Client: What surface does this binder cover?

Consultant: A mostly helical face of a putative nucleic acid-binding PIN domain protein from Halobacteria, where charged side chains surround a nonpolar patch. Every structure, gain, loss or unchanged result here is a computational estimate, with nothing measured.

Client: The target sequence is MQRALVDSNVLLGSRIEEDQHFPAGREIVRGIDTGDLPRVIVLEPVLKETLDLVLRKFSHHRATETLDALQHSRGFGIEIPTDTDFSDARRLFRQHEGLSLADATLVSYALRTNNEYLYSFDDDFDEPDGVTRLNAAVDPFVS

The starting binder, an 84-residue minibinder, is PEEELRRLRERLKEEPPELRDFVLKVIEEFEREARKHAGNPEEVERLAHEAVPKIIRRFGGKLLGVMDAIERYVEKVAKELAKQ

A model of the two together, with the target as the first chain:
């Protein structure tokens, strides 16, 4: 199964025009929705971070529209980490000073499910082994 | 609202014609219906909140990259009509 993970800063970078990542985030999300890029997994911690920020910065209405857009997309699949993912995430969090617990959960999920690729603008994801960060609209499965 | 519309049109130029045309159609309908309720904040806001969901139902996540521009324009128009 050829899927990638996506970080909240890509979703927010596509959603908020003033975000420094807007040009790149917009292109990544467009590629996901057109099928030019792989389908992506939105883990619940990423969804939470994204919607909580839209809620605080803009409104509940805009946050619900963002959720609706993600749920009505074939390119985005919302997934829930397992108990094992969360326990491994706490271990990774202790080991990697640059990762939030939510970021460490992405890494633990990626390792368990053998999903190597993650769309993110956060170069702290370059530190852990087994995850390859993509910061542009490139399909890592095309060679 | 002229600035917000200009930015929206710029964003839509980079989108597939089917998405662009449908967004503009929904925006035009919103403007037409909302003008009928100028001075009525509750009704204008209701119409504004219905615009984007119509597009989401058809295009889903394809809107993520243009939603901000759509929302800014719709909200600006609604604000101006509400205070007439």
């Amino acid at each position: 199964m050829q899927r990638a993970l996506v970080d909240s800063n890509v979703l927010l970078g596509s959603r908020i025009e003033e975000d420094q990542h807007f040009p790149a985030g917009r292109e990544i999300v467009r590629g996901i929705d057109t099928g030019d890029l792989p389908r992506v997994i939105v883990l619940e911690p990423v969804l939470k971070e994204t919607l909580d920020l839209v809620l605080r910065k803009f409104s509940h209405h805009r946050a619900t529209e963002t959720l609706d857009a993600l749920q009505h997309s074939r390119g985005f699949g919302i997934e829930i980490p397992t108990d094992t993912d969360f326990s491994d995430a706490r271990r990774l969090f202790r080991q990697h000073e640059g990762l939030s617990l939510a970021d460490a959960t992405l890494v633990s999920y990626a390792l368990r499910t053998n999903n190597e690729y993650l769309y993110s603008f956060d170069d702290d994801f370059d530190e852990p082994d087994g995850v390859t960060r993509l910061n542009a609209a490139v399909d890592p499965f095309v060679s | 609202p002229e600035e917000e519309l200009r930015r929206l049109r710029e964003r839509l130029k980079e989108e597939p014609p089917e998405l662009r045309d449908f967004v503009l159609k929904v925006i035009e309908e919103f403007e037409r219906e909302a003008r009928k309720h100028a001075g009525n904040p509750e009704e204008v806001e209701r119409l504004a909140h219905e615009a984007v969901p119509k597009i989401i139902r058809r295009f889903g996540g394809k809107l993520l990259g243009v939603m901000d521009a759509i929302e800014r324009y719709v909200e600006k128009v609604a604000k101006e009509l509400a205070k007439q």

Would D68T/E75F hurt how it sticks to the target?

Consultant: Yes, it's predicted to hurt badly. Binder D68 and E75 both form salt bridges with target R62, and D68 hydrogen-bonds to the target's E17 backbone. The variant has no reliable placement, plausibly because both negative charges are gone.

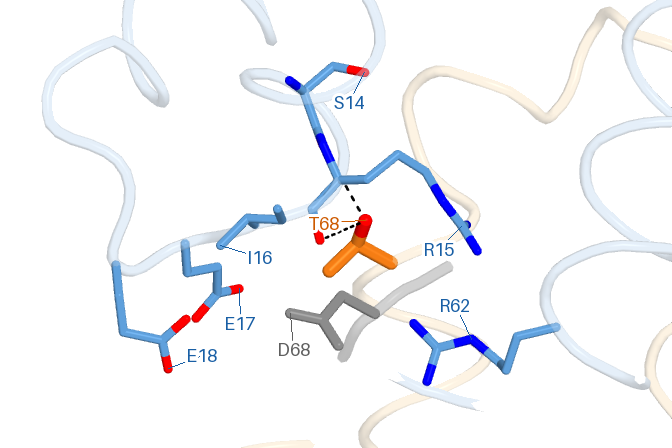
D68T near target R15, E17 and R62, with the old side chain gray, the new one orange and target residues blue. Throughout, dashed lines are the polar contacts of just the one model drawn; the description keeps to bonds found in a majority of the models.

Client: Should R72W be avoided?

Consultant: Yes, predicted binding drops. Binder R72 pairs with target E18, a salt bridge tryptophan cannot make. That may be why the model finds no convincing complex.

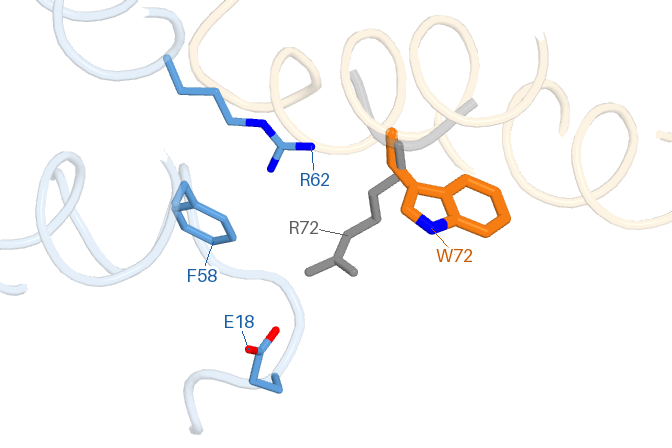
R72W with target E18, F58 and R62.

Client: Is binding preserved in the G61I/A69K variant?

Consultant: No, it's predicted to fall sharply. Binder G61 makes a backbone hydrogen bond with target A69, while the binder's own A69 only grazes target E17. The variant's placement is uncertain, so contacts can't show which larger side chain is responsible.

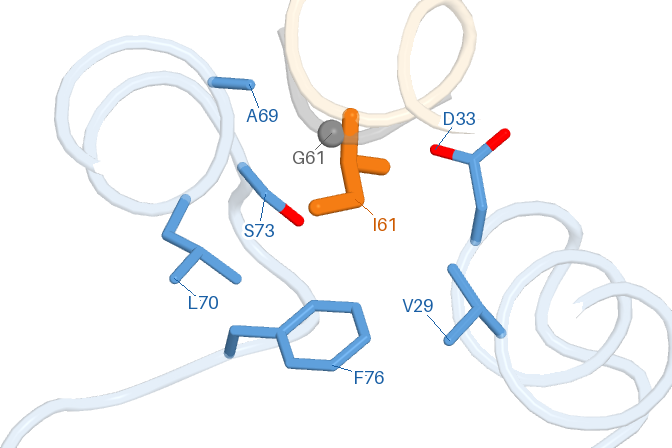
G61I with target D33, A69, S73 and F76.

Client: E14I/E71K: good idea or bad idea?

Consultant: Bad idea; computed binding plunges. Binder E14 pairs with target R26 and R30, and binder E71 with target R15 and R62. No trustworthy complex emerges, perhaps because one charge is removed and the other reversed beside arginines.

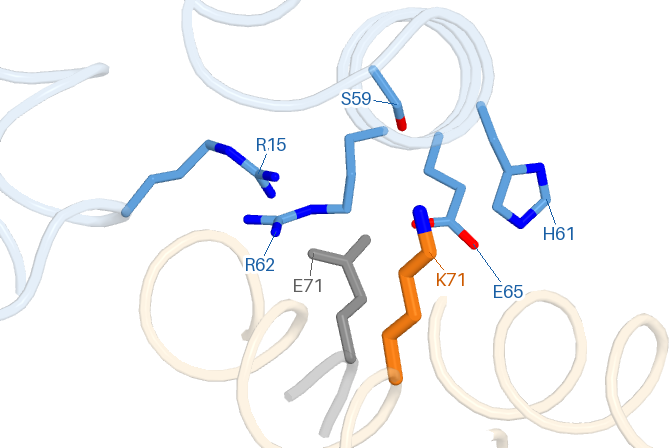
E71K with target R15, R62 and E65.

Client: Would G61T/L64F weaken binding?

Consultant: No, it should help a great deal. In the binder's loop, T61 keeps glycine's backbone bond, adds hydrogen bonds to target D33 and S73, and packs against target A69, L70, S73 and F76. Binder L64 touched target V29, A69 and F76; F64 lies against S14, R15, A69 and L70.

Threonine's hydroxyl and methyl seem suited to this partly polar spot, and the ring offers more nonpolar surface, though their contributions can't be separated. This becomes the best design so far, and both mutations carry forward.

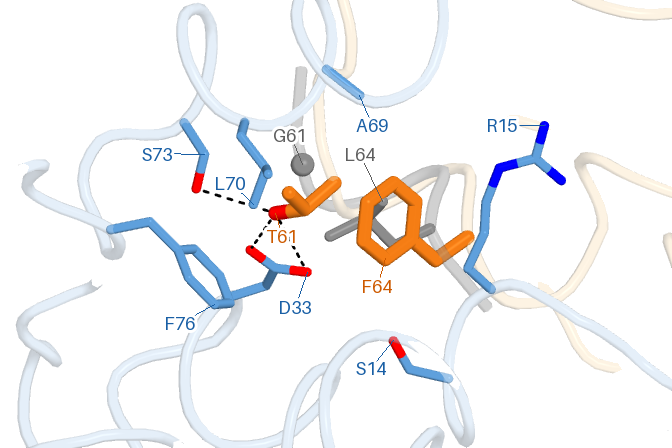
G61T/L64F with target S14, R15, D33, A69, L70, S73 and F76.

Client: Should I steer clear of R11N/R57L?

Consultant: Yes, modelled binding falls below the best design so far. Binder R11 forms a salt bridge with target E17, which the shorter, neutral asparagine hardly reaches. Binder L57 rests on target H72, which R57 only brushed, but apparently that doesn't compensate.

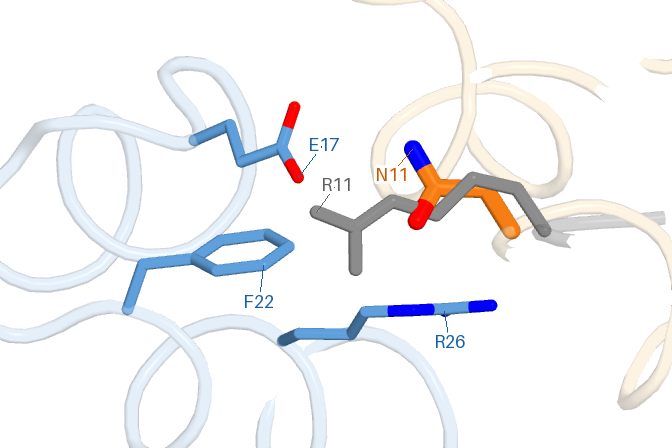
R11N with target E17, F22 and R26.

Client: Does binding survive R11K/E15K?

Consultant: It's predicted to be reduced. Binder K11 keeps the salt bridge to target E17, but binder K15 gives up glutamate's bridges to target R26 and R30 and finds no stable partner. The charge reversal is the likelier cause.

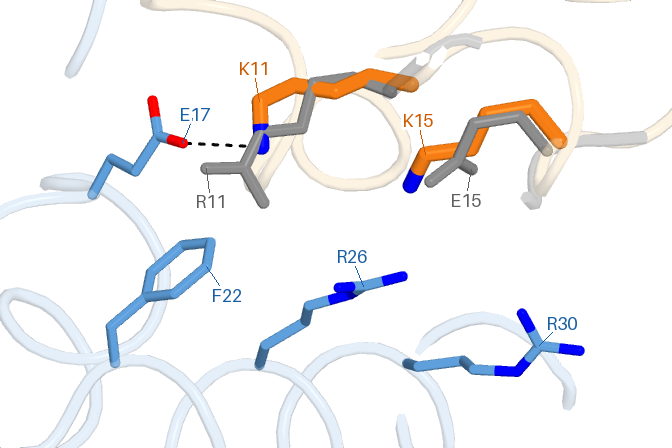
R11K/E15K with target E17, R26 and R30.

Client: Is H49R/T61G a good or bad idea?

Consultant: Bad; predicted affinity drops steeply. Binder R49 still sits against target H61 and adds a hydrogen bond to it. But glycine at binder position 61 keeps only the backbone bond, losing threonine's packing and its bonds to target D33 and S73. That suggests threonine matters, although H49R could contribute to the loss.

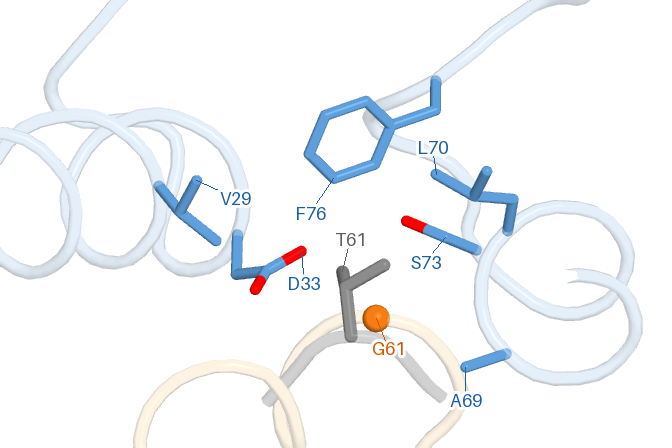
T61G with target D33, A69, S73 and F76.

Client: Would I56M hurt?

Consultant: Yes, heavily, according to the prediction. Methionine touches target E65, D68 and A69, just as isoleucine does, and the binder's D68 loses a salt bridge to target R15. Those contacts hardly explain so large a drop; perhaps the stiffer, branched isoleucine fits better.

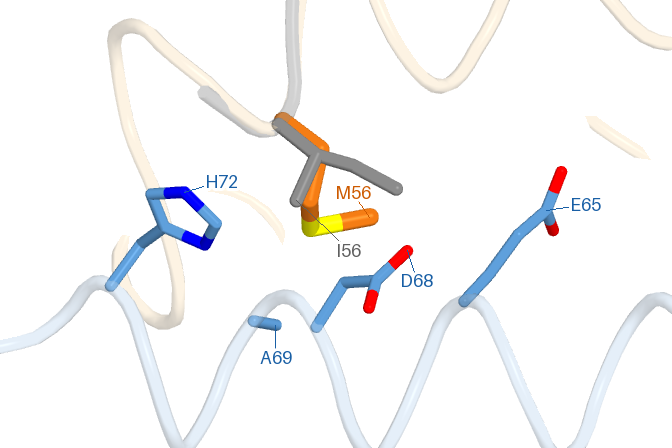
I56M with target E65, D68 and A69.

Client: Should E15D/I56M be avoided?

Consultant: Yes, expected binding is far below the best design so far. Binder D15 keeps its charge but seems too short for glutamate's bridges to target R26 and R30, and M56 loses touch with target D68. Since I56M is costly alone, the effect of E15D is unclear.

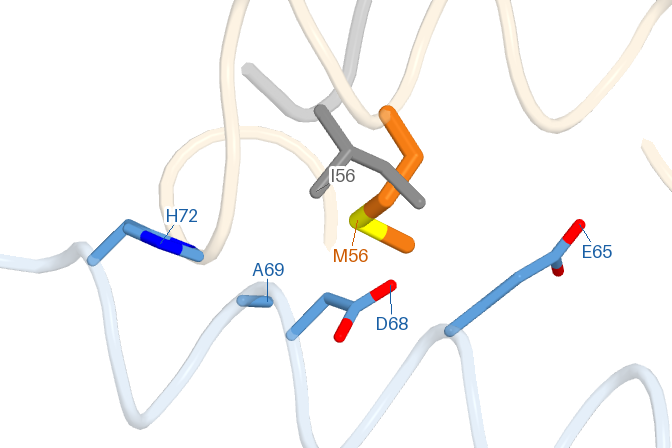
I56M, from the E15D/I56M candidate, with target E65, D68 and A69.

Client: Is binding preserved with R57L/D68P?

Consultant: No, it's greatly reduced in the model. Binder L57 again gains packing against target H72. Binder P68 still touches target E17, but lacks aspartate's bond to that backbone and its bridges to target R15 and R62. Proline may also disturb the binder's fourth helix.

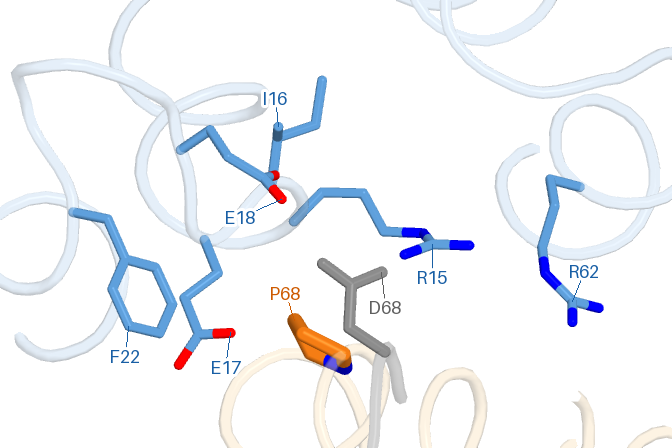
D68P with target R15, E17 and R62.

Client: R57P: good or bad for binding?

Consultant: Good; predicted affinity rises. Like arginine, proline only skims target H72, so direct contact doesn't explain it. Nearby, binder P53 now meets target E65 and binder I56 shifts from target A69 to H72, suggesting a small adjustment of the third helix. R57P joins the best design so far.

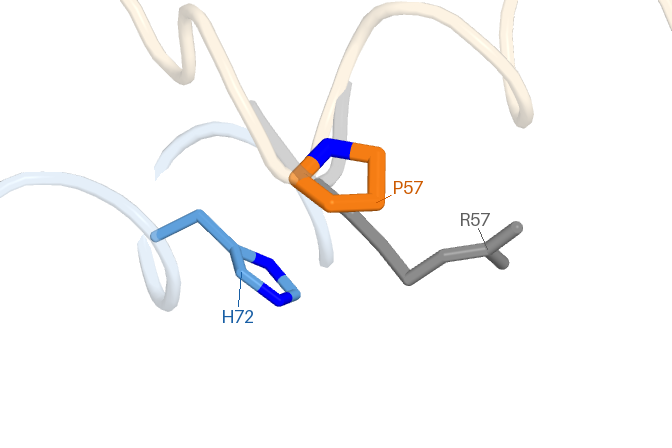
R57P with target H72.

Client: Would I56V/G65W loosen the binder's hold?

Consultant: Yes, it's predicted to. Binder W65 lies against target F22, P23 and R26, where glycine made little contact. However, binder V56 loses target E65 and H72, keeping D68 and picking up A69. The smaller side chain may cover this helix less well, or tryptophan may crowd its site.

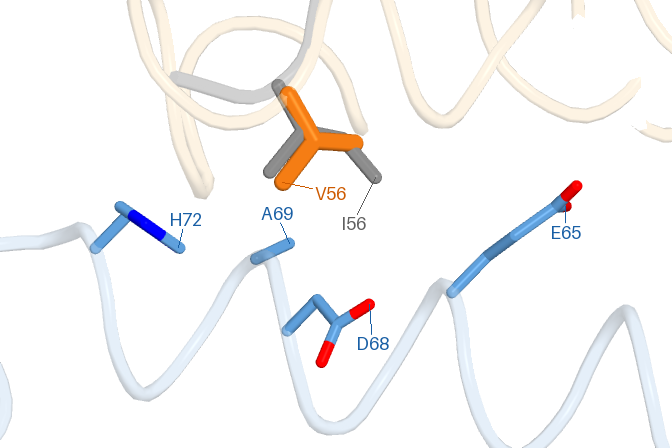
I56V with target E65, D68, A69 and H72.

Client: Should V26A/P53M be avoided?

Consultant: No, it boosts computed binding. Binder position 26 has no lasting target contact with either residue. Binder M53 keeps proline's contact with target E65 and also reaches target D68, while binder H49 gains a hydrogen bond to E65 and binder E45 meets target H61. Methionine's reach is a plausible reason, but V26A could act through the fold. Both are kept in the best design so far.

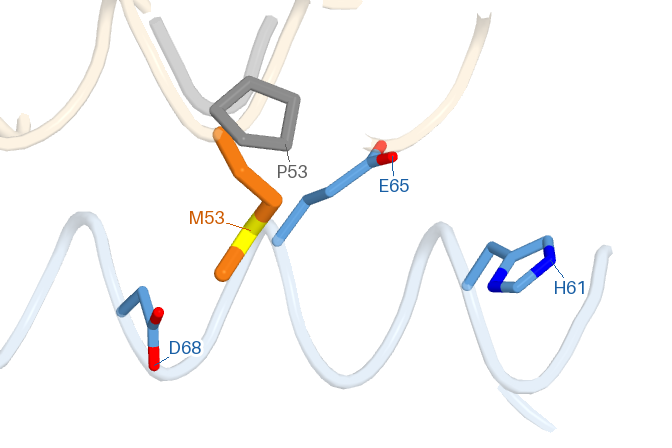
P53M with target H61, E65 and D68.

Client: Does binding hold up with R11H/E71S?

Consultant: No, it's predicted to drop sharply. Binder R11 pairs with target E17, and binder E71 with target R15 and R62. The model can't place the variant confidently, probably because shorter, largely neutral residues can't replace those salt bridges.

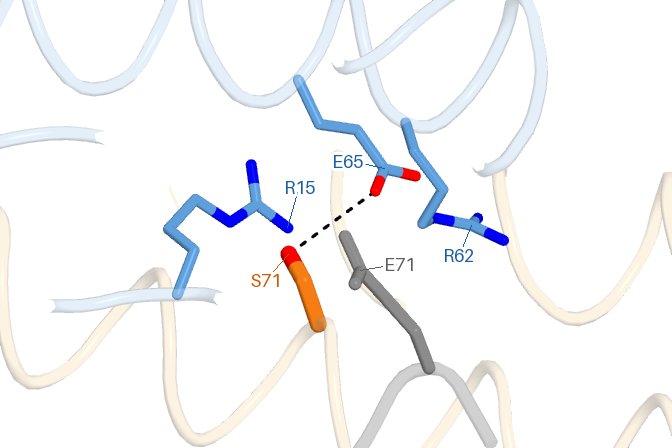
E71S with target R15, R62 and E65.

Client: R11Y/I56V: good idea or bad?

Consultant: Bad idea; modelled binding is much weaker. Tyrosine lacks binder R11's charge for target E17, and valine trims binder I56, which spans target E65, D68, A69 and H72. With no dependable complex to inspect, either could be responsible.

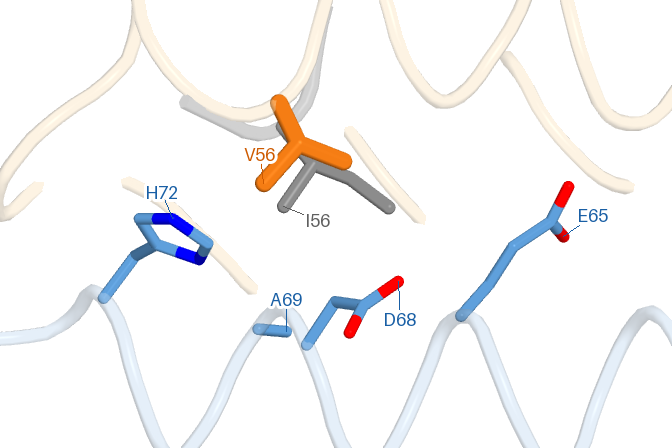
I56V, from the R11Y/I56V candidate, with target E65, D68, A69 and H72.

Client: Would R11M/D68W hurt binding?

Consultant: Yes, the predicted loss is large. Binder R11 and D68 engage target E17's side chain and backbone respectively, and D68 also pairs with target R62. No credible binding arrangement appears, consistent with nonpolar replacements removing those polar links.

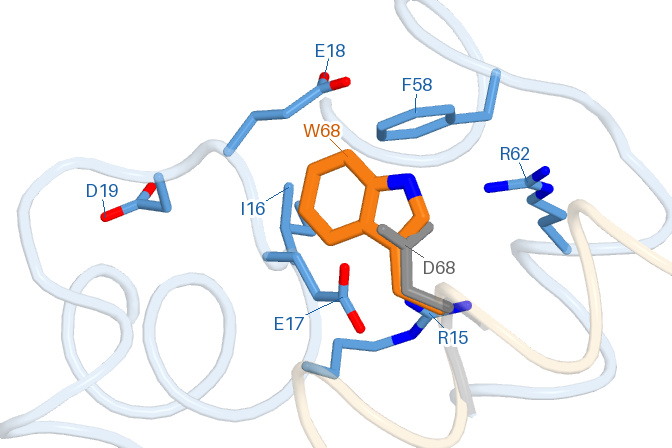
D68W, laid onto the earlier design's pose, with target R15, E17 and R62.

Client: Which candidate is best overall?

Consultant: The one carrying V26A/P53M/R57P/G61T/L64F. It's predicted to bind far better than the start, with a confidently modelled interface. Its sequence is PEEELRRLRERLKEEPPELRDFVLKAIEEFEREARKHAGNPEEVERLAHEAVMKIIPRFGTKLFGVMDAIERYVEKVAKELAKQ

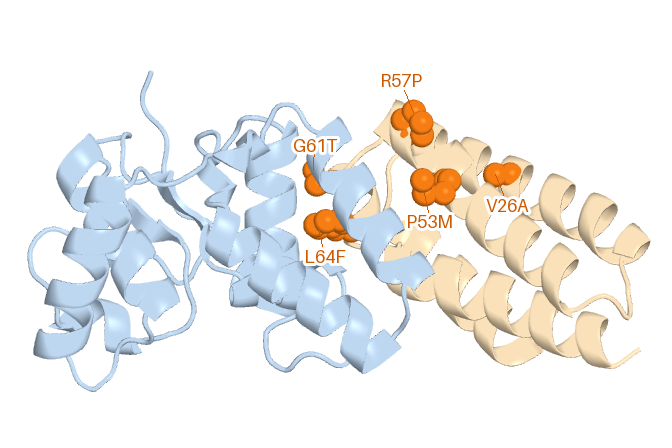
The whole final complex, with the target pale blue, the binder pale orange and side chains that differ from the start as orange spheres.

Client: So what does this target want from a binder?

Consultant: The predictions favor a well-packed loop surrounded by complementary charges. In the loop, they favor threonine at binder position 61, bonding to target D33 and S73, together with phenylalanine at 64 against target V29, A69 and L70. Along the target helix from E65 to H72, they favor isoleucine at binder 56, proline at 57 and methionine at 53, the last seen only alongside V26A.

Around that core, they favor acidic binder residues: 14 and 15 facing target R26 and R30, and 68, 71 and 75 facing target R15 and R62. Arginine is favored at binder 11, opposite target E17, and at 72, which initially pairs with target E18. Most of this charge evidence comes from paired mutations, so individual contributions remain uncertain.

The predictions argue against removing or reversing those charges, returning binder 61 to glycine, or replacing I56 with methionine or valine. An added nonpolar contact is not expected to be enough when established ones are lost.